# Side-chain replacements in a minibinder against ClpS

The target was the bacterial ATP-dependent Clp protease adapter protein ClpS.

Target sequence: MSGNNDRREDGSLLTRKRSKTRRPSRFKVLLHNDDFTSMEFVVAVLQQIFHMEGGRATQVMLQVHNTGIGVAGIYPHSIAETKVTQVLSAARRSEHPLQCSMEPE

Starting binder sequence: MEAEEFKRRLERAVRDAGVVQSGTVRKAKRLLIKQYAIYKRQGASEEALKDQMAHVIEVVYKKLGRQNANVRKLLRLVYRLVIA

The two are predicted to dock like this:
């Protein structure tokens, strides 16, 4: 498997290898504010899916409400995907339009 | 269709259909536009986008549309633009 991934250590080959960028290892999971999802439901999501204590969950809910977006947690990619799915499933079951996304830290 | 085009087409359709844009109708419109934009930014497939927008339409119908004809008009326009 030697294509353009030369393993030589001279300066020209190191320059080629140097062009690769690091991939993000951690992702923020974001909750988005809307005018239809209750504050109680957002707090419940933060407590039950993100395991926040009530005081912290309330603080994050208020951030979402007041600024439009809040960070619910930061995780490796696969865990962040699971959290997003859990939020969207919970919102759908409870008939809330709460939106959740993820992005590189 | 890109999120900004969806917004432009929906706003034109709302004007052309004579939808009365009370505060309630404007809140519903804002939700629908924001949901579309979030899903497009995440790279959702066309099928996933349609499914999410159908969910939002149903939520708005249940909360507002049963009692508000202009909300129902708005929802029909979104349905035509995204799902039909």
């Amino acid at each position: 498997m030697s294509g353009n991934n030369d393993r030589r250590e001279d300066g020209s080959l190191l320059t080629r290898k140097r062009s690769k960028t690091r991939r993000p290892s951690r992702f923020k999971v974001l909750l988005h504010n809307d005018d239809f999802t209750s504050m109680e439901f957002v707090v419940a999501v933060l407590q039950q899916i993100f395991h926040m204590e009530g005081g912290r969950a309330t603080q994050v809910m208020l951030q979402v409400h007041n600024t439009g977006i809040g960070v619910a947690g930061i995780y490796p990619h696969s865990i962040a995907e699971t959290k997003v799915t859990q939020v969207l499933s919970a919102a759908r079951r409870s008939e809330h339009p709460l939106q959740c996304s993820m992005e590189p830290e | 269709m890109e999120a900004e085009e969806f917004k432009r087409r929906l706003e034109r359709a709302v004007r052309d259909a004579g939808v009365v844009q009370s505060g309630t109708v404007r809140k519903a419109k804002r939700l629908l536009i924001k949901q579309y934009a979030i899903y497009k930014r995440q790279g959702a497939s066309e099928e996933a986008l349609k499914d999410q927008m159908a969910h939002v339409i149903e939520v708005v119908y249940k909360k507002l549309g049963r009692q508000n004809a202009n909300v129902r008009k708005l929802l029909r326009l979104v349905y035509r633009l995204v799902i039909a």

Every structure here was predicted, and every effect was computed from the modelled interface rather than measured.

## Binder helices 2 and 3

The first step replaced A with Y at position 28, in binder helix 2, and computed binding went down sharply. A28 had only grazed target F36, and the variant could not be placed reliably on the target. There may have been too little room for a large ring. The starting sequence remained the working design.

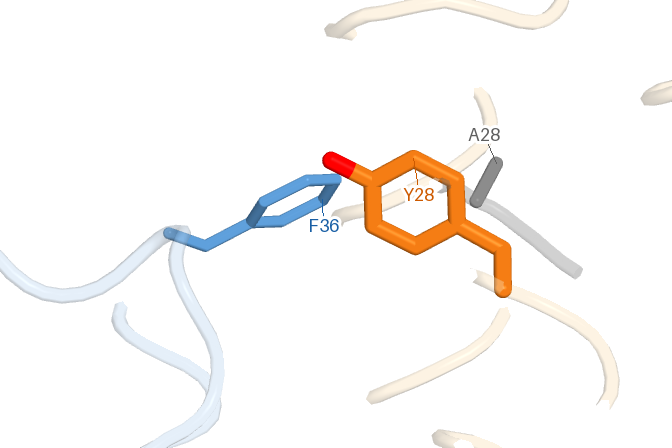
A to Y at position 28 beside target F36, with the old side chain in gray, the new one in orange and the target in blue. Only one of the repeated predictions is pictured each time, with dashes for its possible hydrogen bonds; the discussion ignores those that don't recur across predictions.

Three replacements came together in step 2: R to Q at position 30, I to M at 38 and K to M at 62. Predicted affinity fell steeply. Binder R30 and K62 had formed salt bridges with target D35 and E95, respectively, while I38 lay against target H32 and Q99. Losing the charge pairs was a plausible cause, but no dependable complex emerged and no replacement was tested alone.

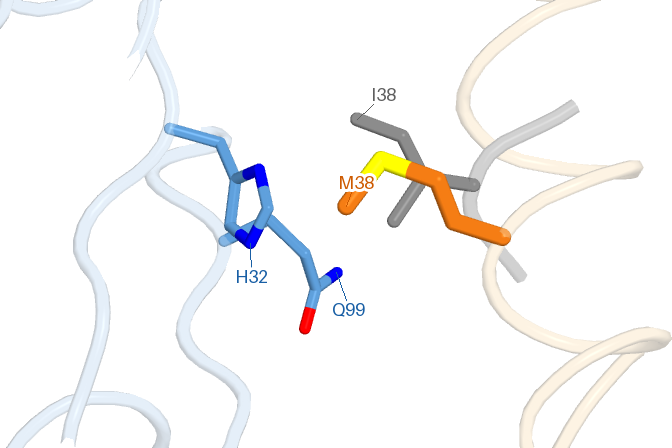
I to M at position 38, with target H32 and Q99.

Step 3, K to Y at position 27 in helix 2, was predicted to weaken binding greatly. K27 had made only glancing contact with target D35 and F36. That contact did not explain so large a loss, and the tyrosine's placement was uncertain.

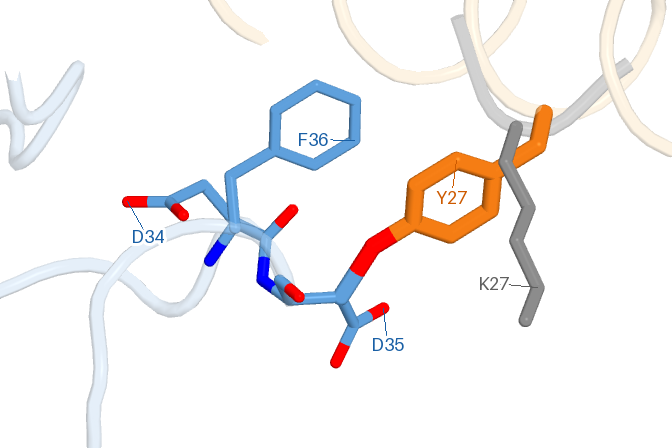
K to Y at position 27, near target D34, D35 and F36.

For L to F at position 31 in step 4, the predicted effect was negative. Binder L31 had nestled among target loop residues D34, F36 and P97. Phenylalanine is also hydrophobic, yet it gave no well-defined complex, suggesting that size and shape mattered at this site.

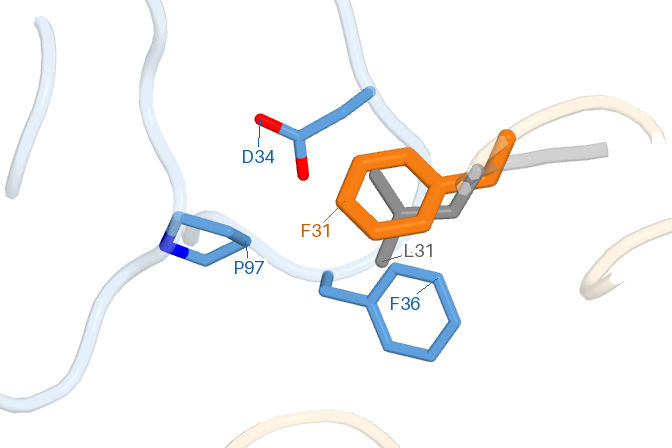
L to F at position 31, among target D34, F36 and P97.

Step 5 changed Q to E at position 52, in helix 3, and computed binding went down. Binder Q52 had hydrogen-bonded to target R92. Although glutamate could in principle pair with arginine, the bound arrangement became uncertain, and the contacts offered no clear explanation.

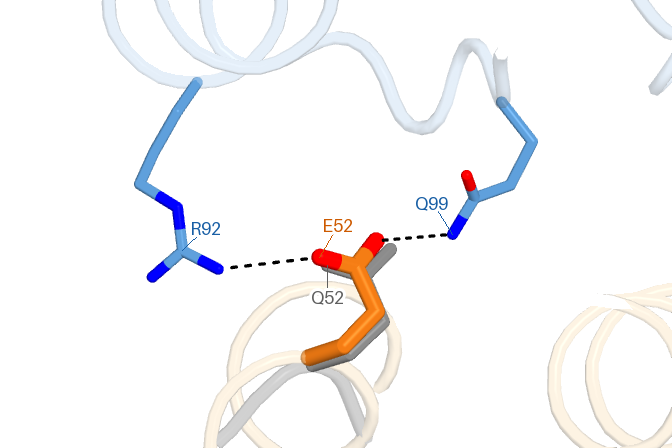
Q to E at position 52, with target R92 and Q99.

Step 6 combined D to W at position 51, K to A at 62 and L to F at 64, and the variant was expected to be a much weaker binder. These helix 3 positions had supplied salt bridges to target R92 and E95 and a nonpolar contact with target F36, in that order. Removing complementary charges may have been costly, but without a trustworthy complex the effects could not be separated.

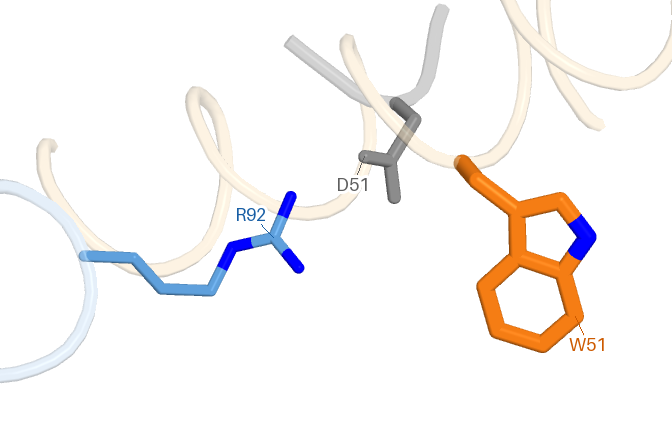
D to W at position 51, beside target R92.

With L to M at position 31, Q to L at 42 and K to I at 62 in step 7, predicted affinity fell sharply. Binder L31 had rested on target D34, F36 and P97, Q42 had touched target S101, and K62 had paired with target E95. The new contacts could not be assigned. This step shared the loss of K62 with steps 2 and 6, but other replacements accompanied it each time.

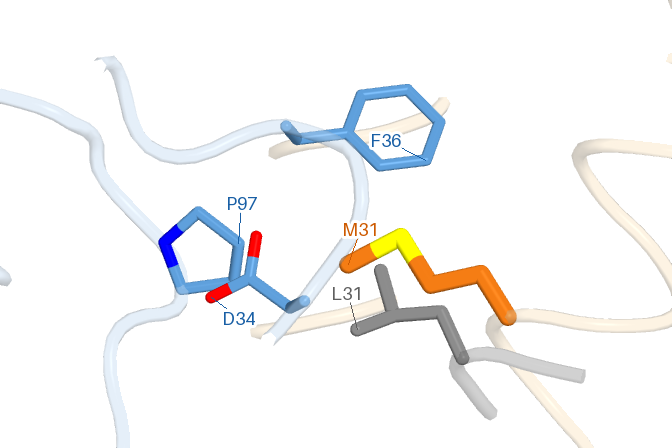
L to M at position 31, with target D34, F36 and P97.

## The target strands around Q99

In step 8, I to P at position 38 had a strongly negative predicted effect. Binder I38 had covered target strand residues H32 and Q99, and the variant found no convincing placement. Proline lacks the backbone NH used in helical hydrogen bonding, so it may have distorted helix 2 as well as removing that packing. The working design was still the starting sequence.

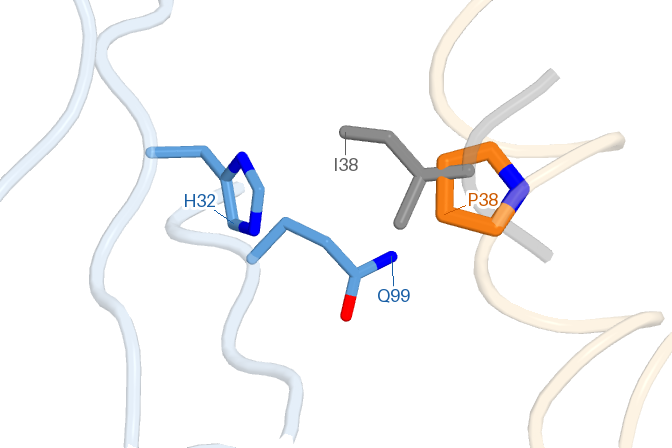
I to P at position 38, opposite target H32 and Q99.

Step 9 changed Y to R at position 39, in helix 2, and computed binding went up sharply. Y39 had simply leaned on target Q99, whereas R39 hydrogen-bonded to Q99 and to the backbone of target C100. Binder K27 also settled against target D35, and binder Q35 against target Q99. Arginine's length and hydrogen-bond donors probably suited the exposed polar groups of this strand. The variant became the working design.

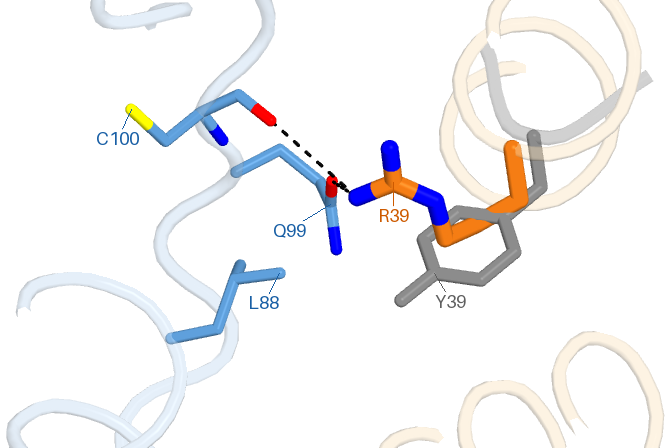
Y to R at position 39, with target L88, Q99 and C100.

Q to E at position 35, in step 10, was predicted to weaken binding greatly. Binder Q35 had lain against target Q99 and hydrogen-bonded to it and to the backbone of target P97. The variant gave no reliable complex. A negative charge may have been poorly tolerated in this partly enclosed spot, near a backbone carbonyl.

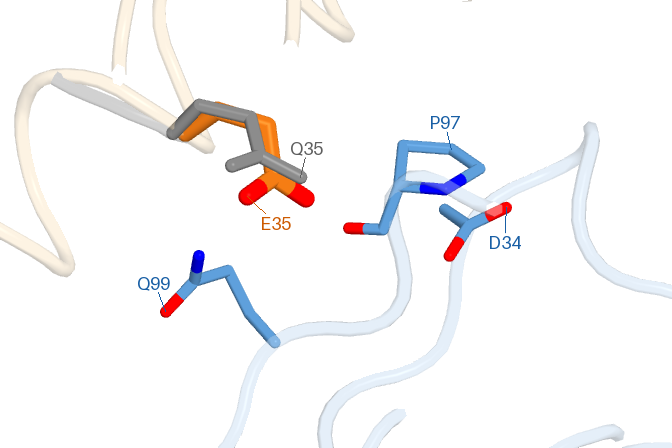
Q to E at position 35, overlaid on the earlier design's pose, with target D34, P97 and Q99.

Step 11 introduced Q to A at position 35, R to A at 39 and Q to K at 52, and predicted affinity fell. Binder A35 still touched target Q99 but could not make the glutamine's hydrogen bonds, and A39 had no lasting target contact. Binder position 52 switched from target R92 to Q99, with both packing and a hydrogen bond. That new contact apparently did not offset the combined losses.

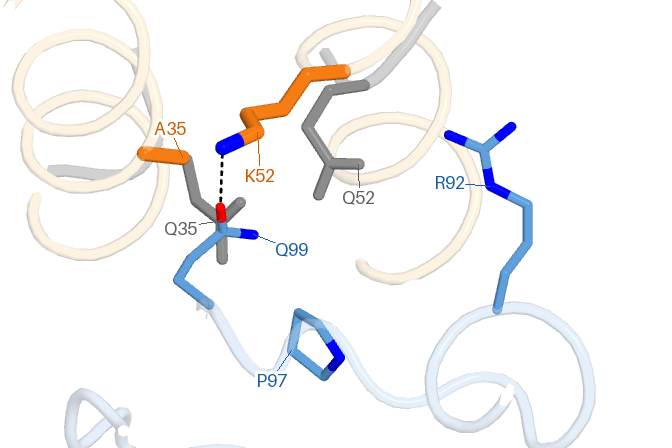
Q to K at position 52 and Q to A at position 35, with target R92, P97 and Q99.

The step 12 variant, carrying A to L at position 28, K to S at 34 and R to F at 39, was expected to be a weaker binder. Binder L28 met target F36 more fully than alanine had, but S34 lost the lysine's hydrogen bond to the backbone of target N33. Binder F39 rested on target Q99 without the arginine's hydrogen bonds. Packing also lapsed between binder Q35 and target Q99, and between binder V59 and target P97. The lost polar contacts may have contributed, though none was isolated.

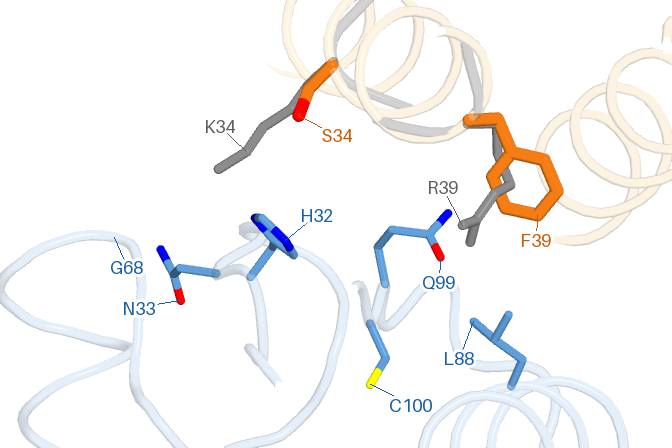
R to F at position 39 and K to S at position 34, with target H32, N33, Q99 and C100.

Step 13 brought Q to L at position 35, Q to N at 52 and K to H at 62, and computed binding stayed about level. Binder L35 kept contact with target Q99 without hydrogen bonding, N52 bonded to target Q99 instead of R92, and H62 gave up the salt bridge to target E95. Binder V56 gained contact with target P97, while binder K27 left target F36. Gains and losses may have cancelled, and neither Q35 nor K62 appeared indispensable in this combination. The working design was unchanged.

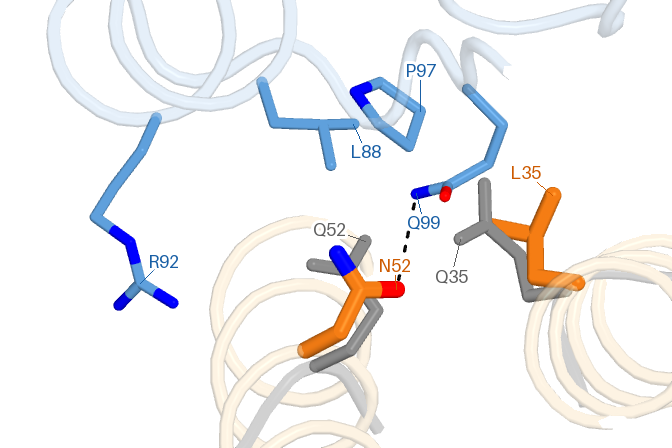
Q to L at position 35 and Q to N at position 52, with target L88, R92, P97 and Q99.

## The target surface spanning F36, P97 and R92

For L to Y at position 64 in step 14, the predicted effect was negative. Both side chains lay against target F36 from helix 3, so the contacts did not account for the difference. The bulkier ring or its hydroxyl may have suited this nonpolar patch less well.

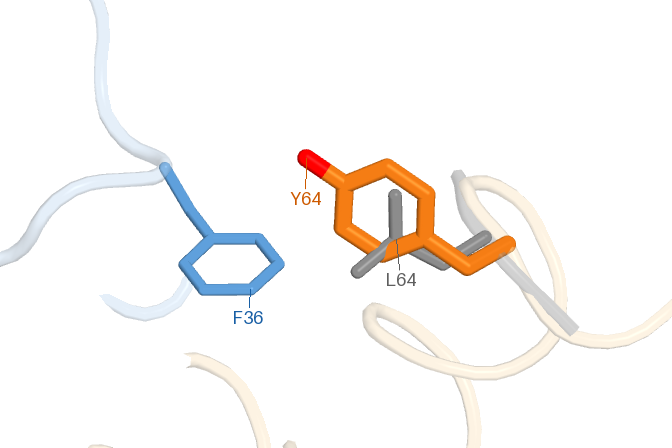
L to Y at position 64, beside target F36.

Step 15 joined K to S at position 27, K to T at 34 and V to H at 59, and predicted affinity fell steeply. In the working design, K27 touched target D35 and F36, K34 bonded to the backbone of target N33, and V59 sat against target E95 and P97. The variant's binding mode was unresolved. Shorter side chains might have failed to reach the target loop, and histidine might have fitted poorly where valine had been.

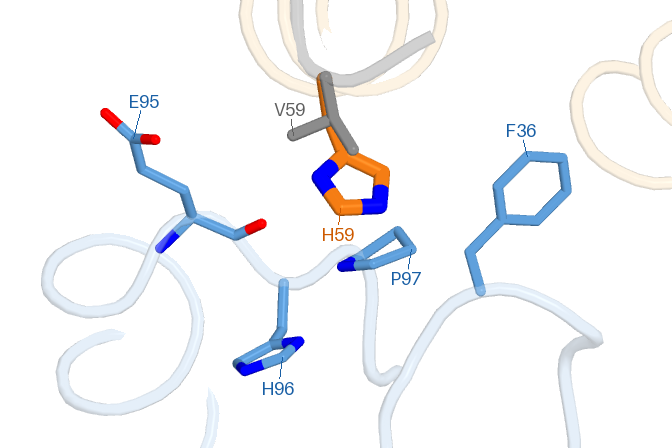
V to H at position 59, overlaid on the earlier design's pose, with target F36, E95, H96 and P97.

Q to N at position 52, made alone in step 16, was predicted to strengthen binding. As in step 13, the shorter amide hydrogen-bonded to target Q99 in place of R92. It may have reinforced the site already held by binder Q35, I38 and R39. N52 joined R39 in the working design.

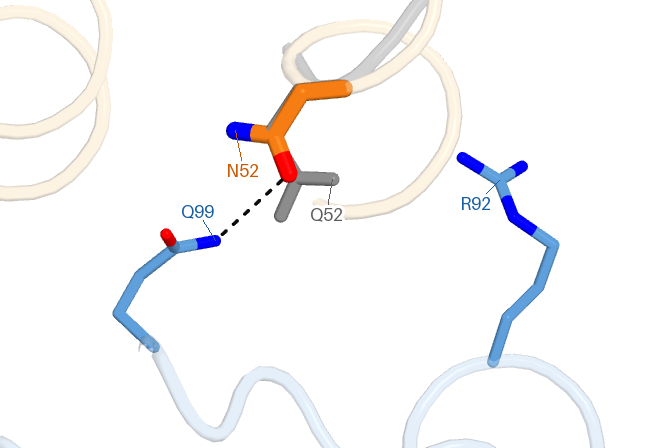
Q to N at position 52, with target R92 and Q99.

Step 17 changed V to L at position 60, in helix 3, and predicted affinity was essentially unchanged. V60 had no persistent target contact, whereas the longer L60 reached target F36. An added hydrophobic contact was thus not enough to improve the prediction, and the working design kept valine.

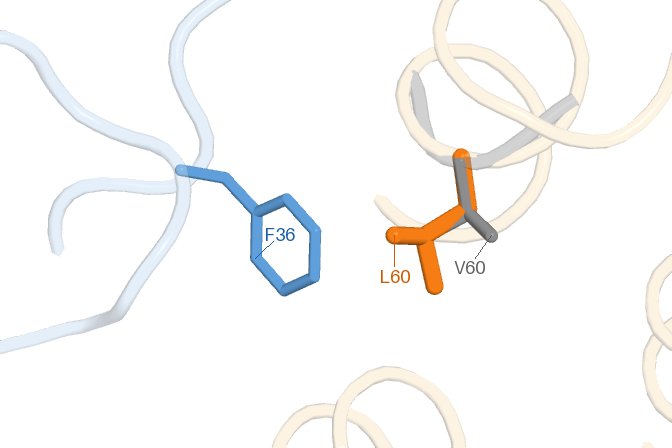
V to L at position 60, near target F36.

Step 18 combined G to D at position 23, Q to V at 35 and N to Q at 52, and computed binding went up. Binder position 23 made no stable target contact with either residue. Binder V35 gave up the glutamine's hydrogen bonds but stayed against target Q99, the restored Q52 now packed against Q99, and binder V56 gained contact with target P97. That last contact had also accompanied L35, suggesting that a branched nonpolar residue at position 35 allowed closer packing nearby. An indirect effect of D23 was also possible, so no single replacement could be credited. All three were kept.

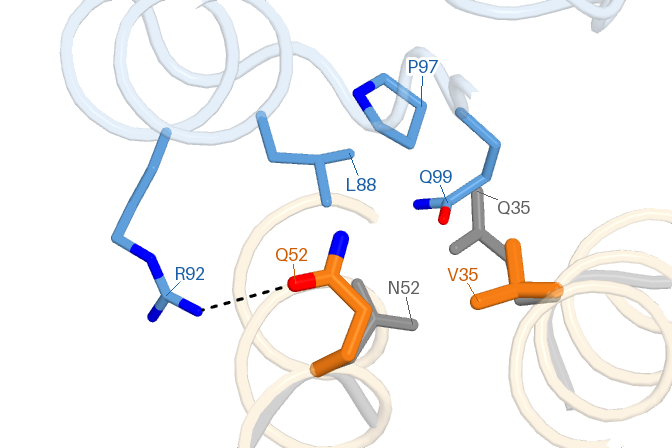
Q to V at position 35 and N to Q at position 52, with target L88, R92, P97 and Q99.

## The interface as a whole

The step 18 design ranked best overall and was expected to be a much stronger binder than the start. Its net replacements were G to D at position 23, Q to V at 35 and Y to R at 39.

Final binder sequence: MEAEEFKRRLERAVRDAGVVQSDTVRKAKRLLIKVYAIRKRQGASEEALKDQMAHVIEVVYKKLGRQNANVRKLLRLVYRLVIA

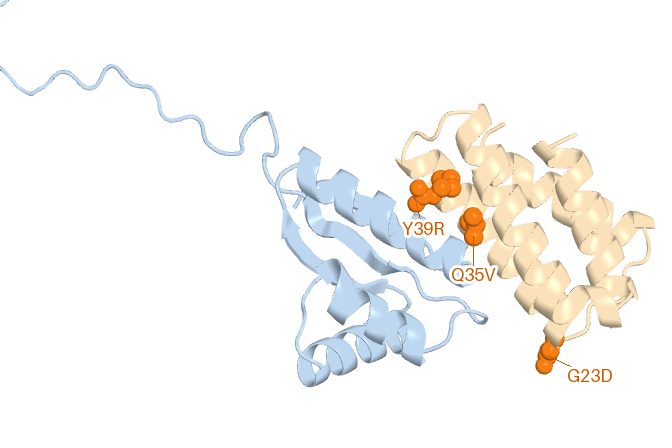
The final complex, with the target in pale blue, the binder in pale orange and the side chains that differ from the start as orange spheres.

The predictions favored a binder that surrounded target Q99 and hydrogen-bonded to the neighboring backbone. The clearest preference was for arginine at binder position 39, reaching target Q99 and C100. Around it, the best design packed V35, I38 and Q52 against target Q99, while Q42 touched target S101 and bonded to the backbone of target M102. Position 52 suited a neutral amide: asparagine was preferred alongside Q35, and glutamine served alongside V35 and D23.

Against target F36 and P97, the favored designs kept aliphatic side chains at binder positions 31, 56, 59 and 64. Complementary charges flanked these, with binder R30, D51 and K62 facing target D35, R92 and E95. Binder K34 and H55 bonded to the backbone at target N33 and H96. These polar contacts were retained, although their individual worth was not tested.

The predictions argued against tyrosine at binder positions 27, 28 and 64, phenylalanine at 31, glutamate at 35 or 52, and proline at 38. Overall, they favored aliphatic over aromatic packing near target F36, and a long hydrogen-bond donor directed at the target's Q99 strand.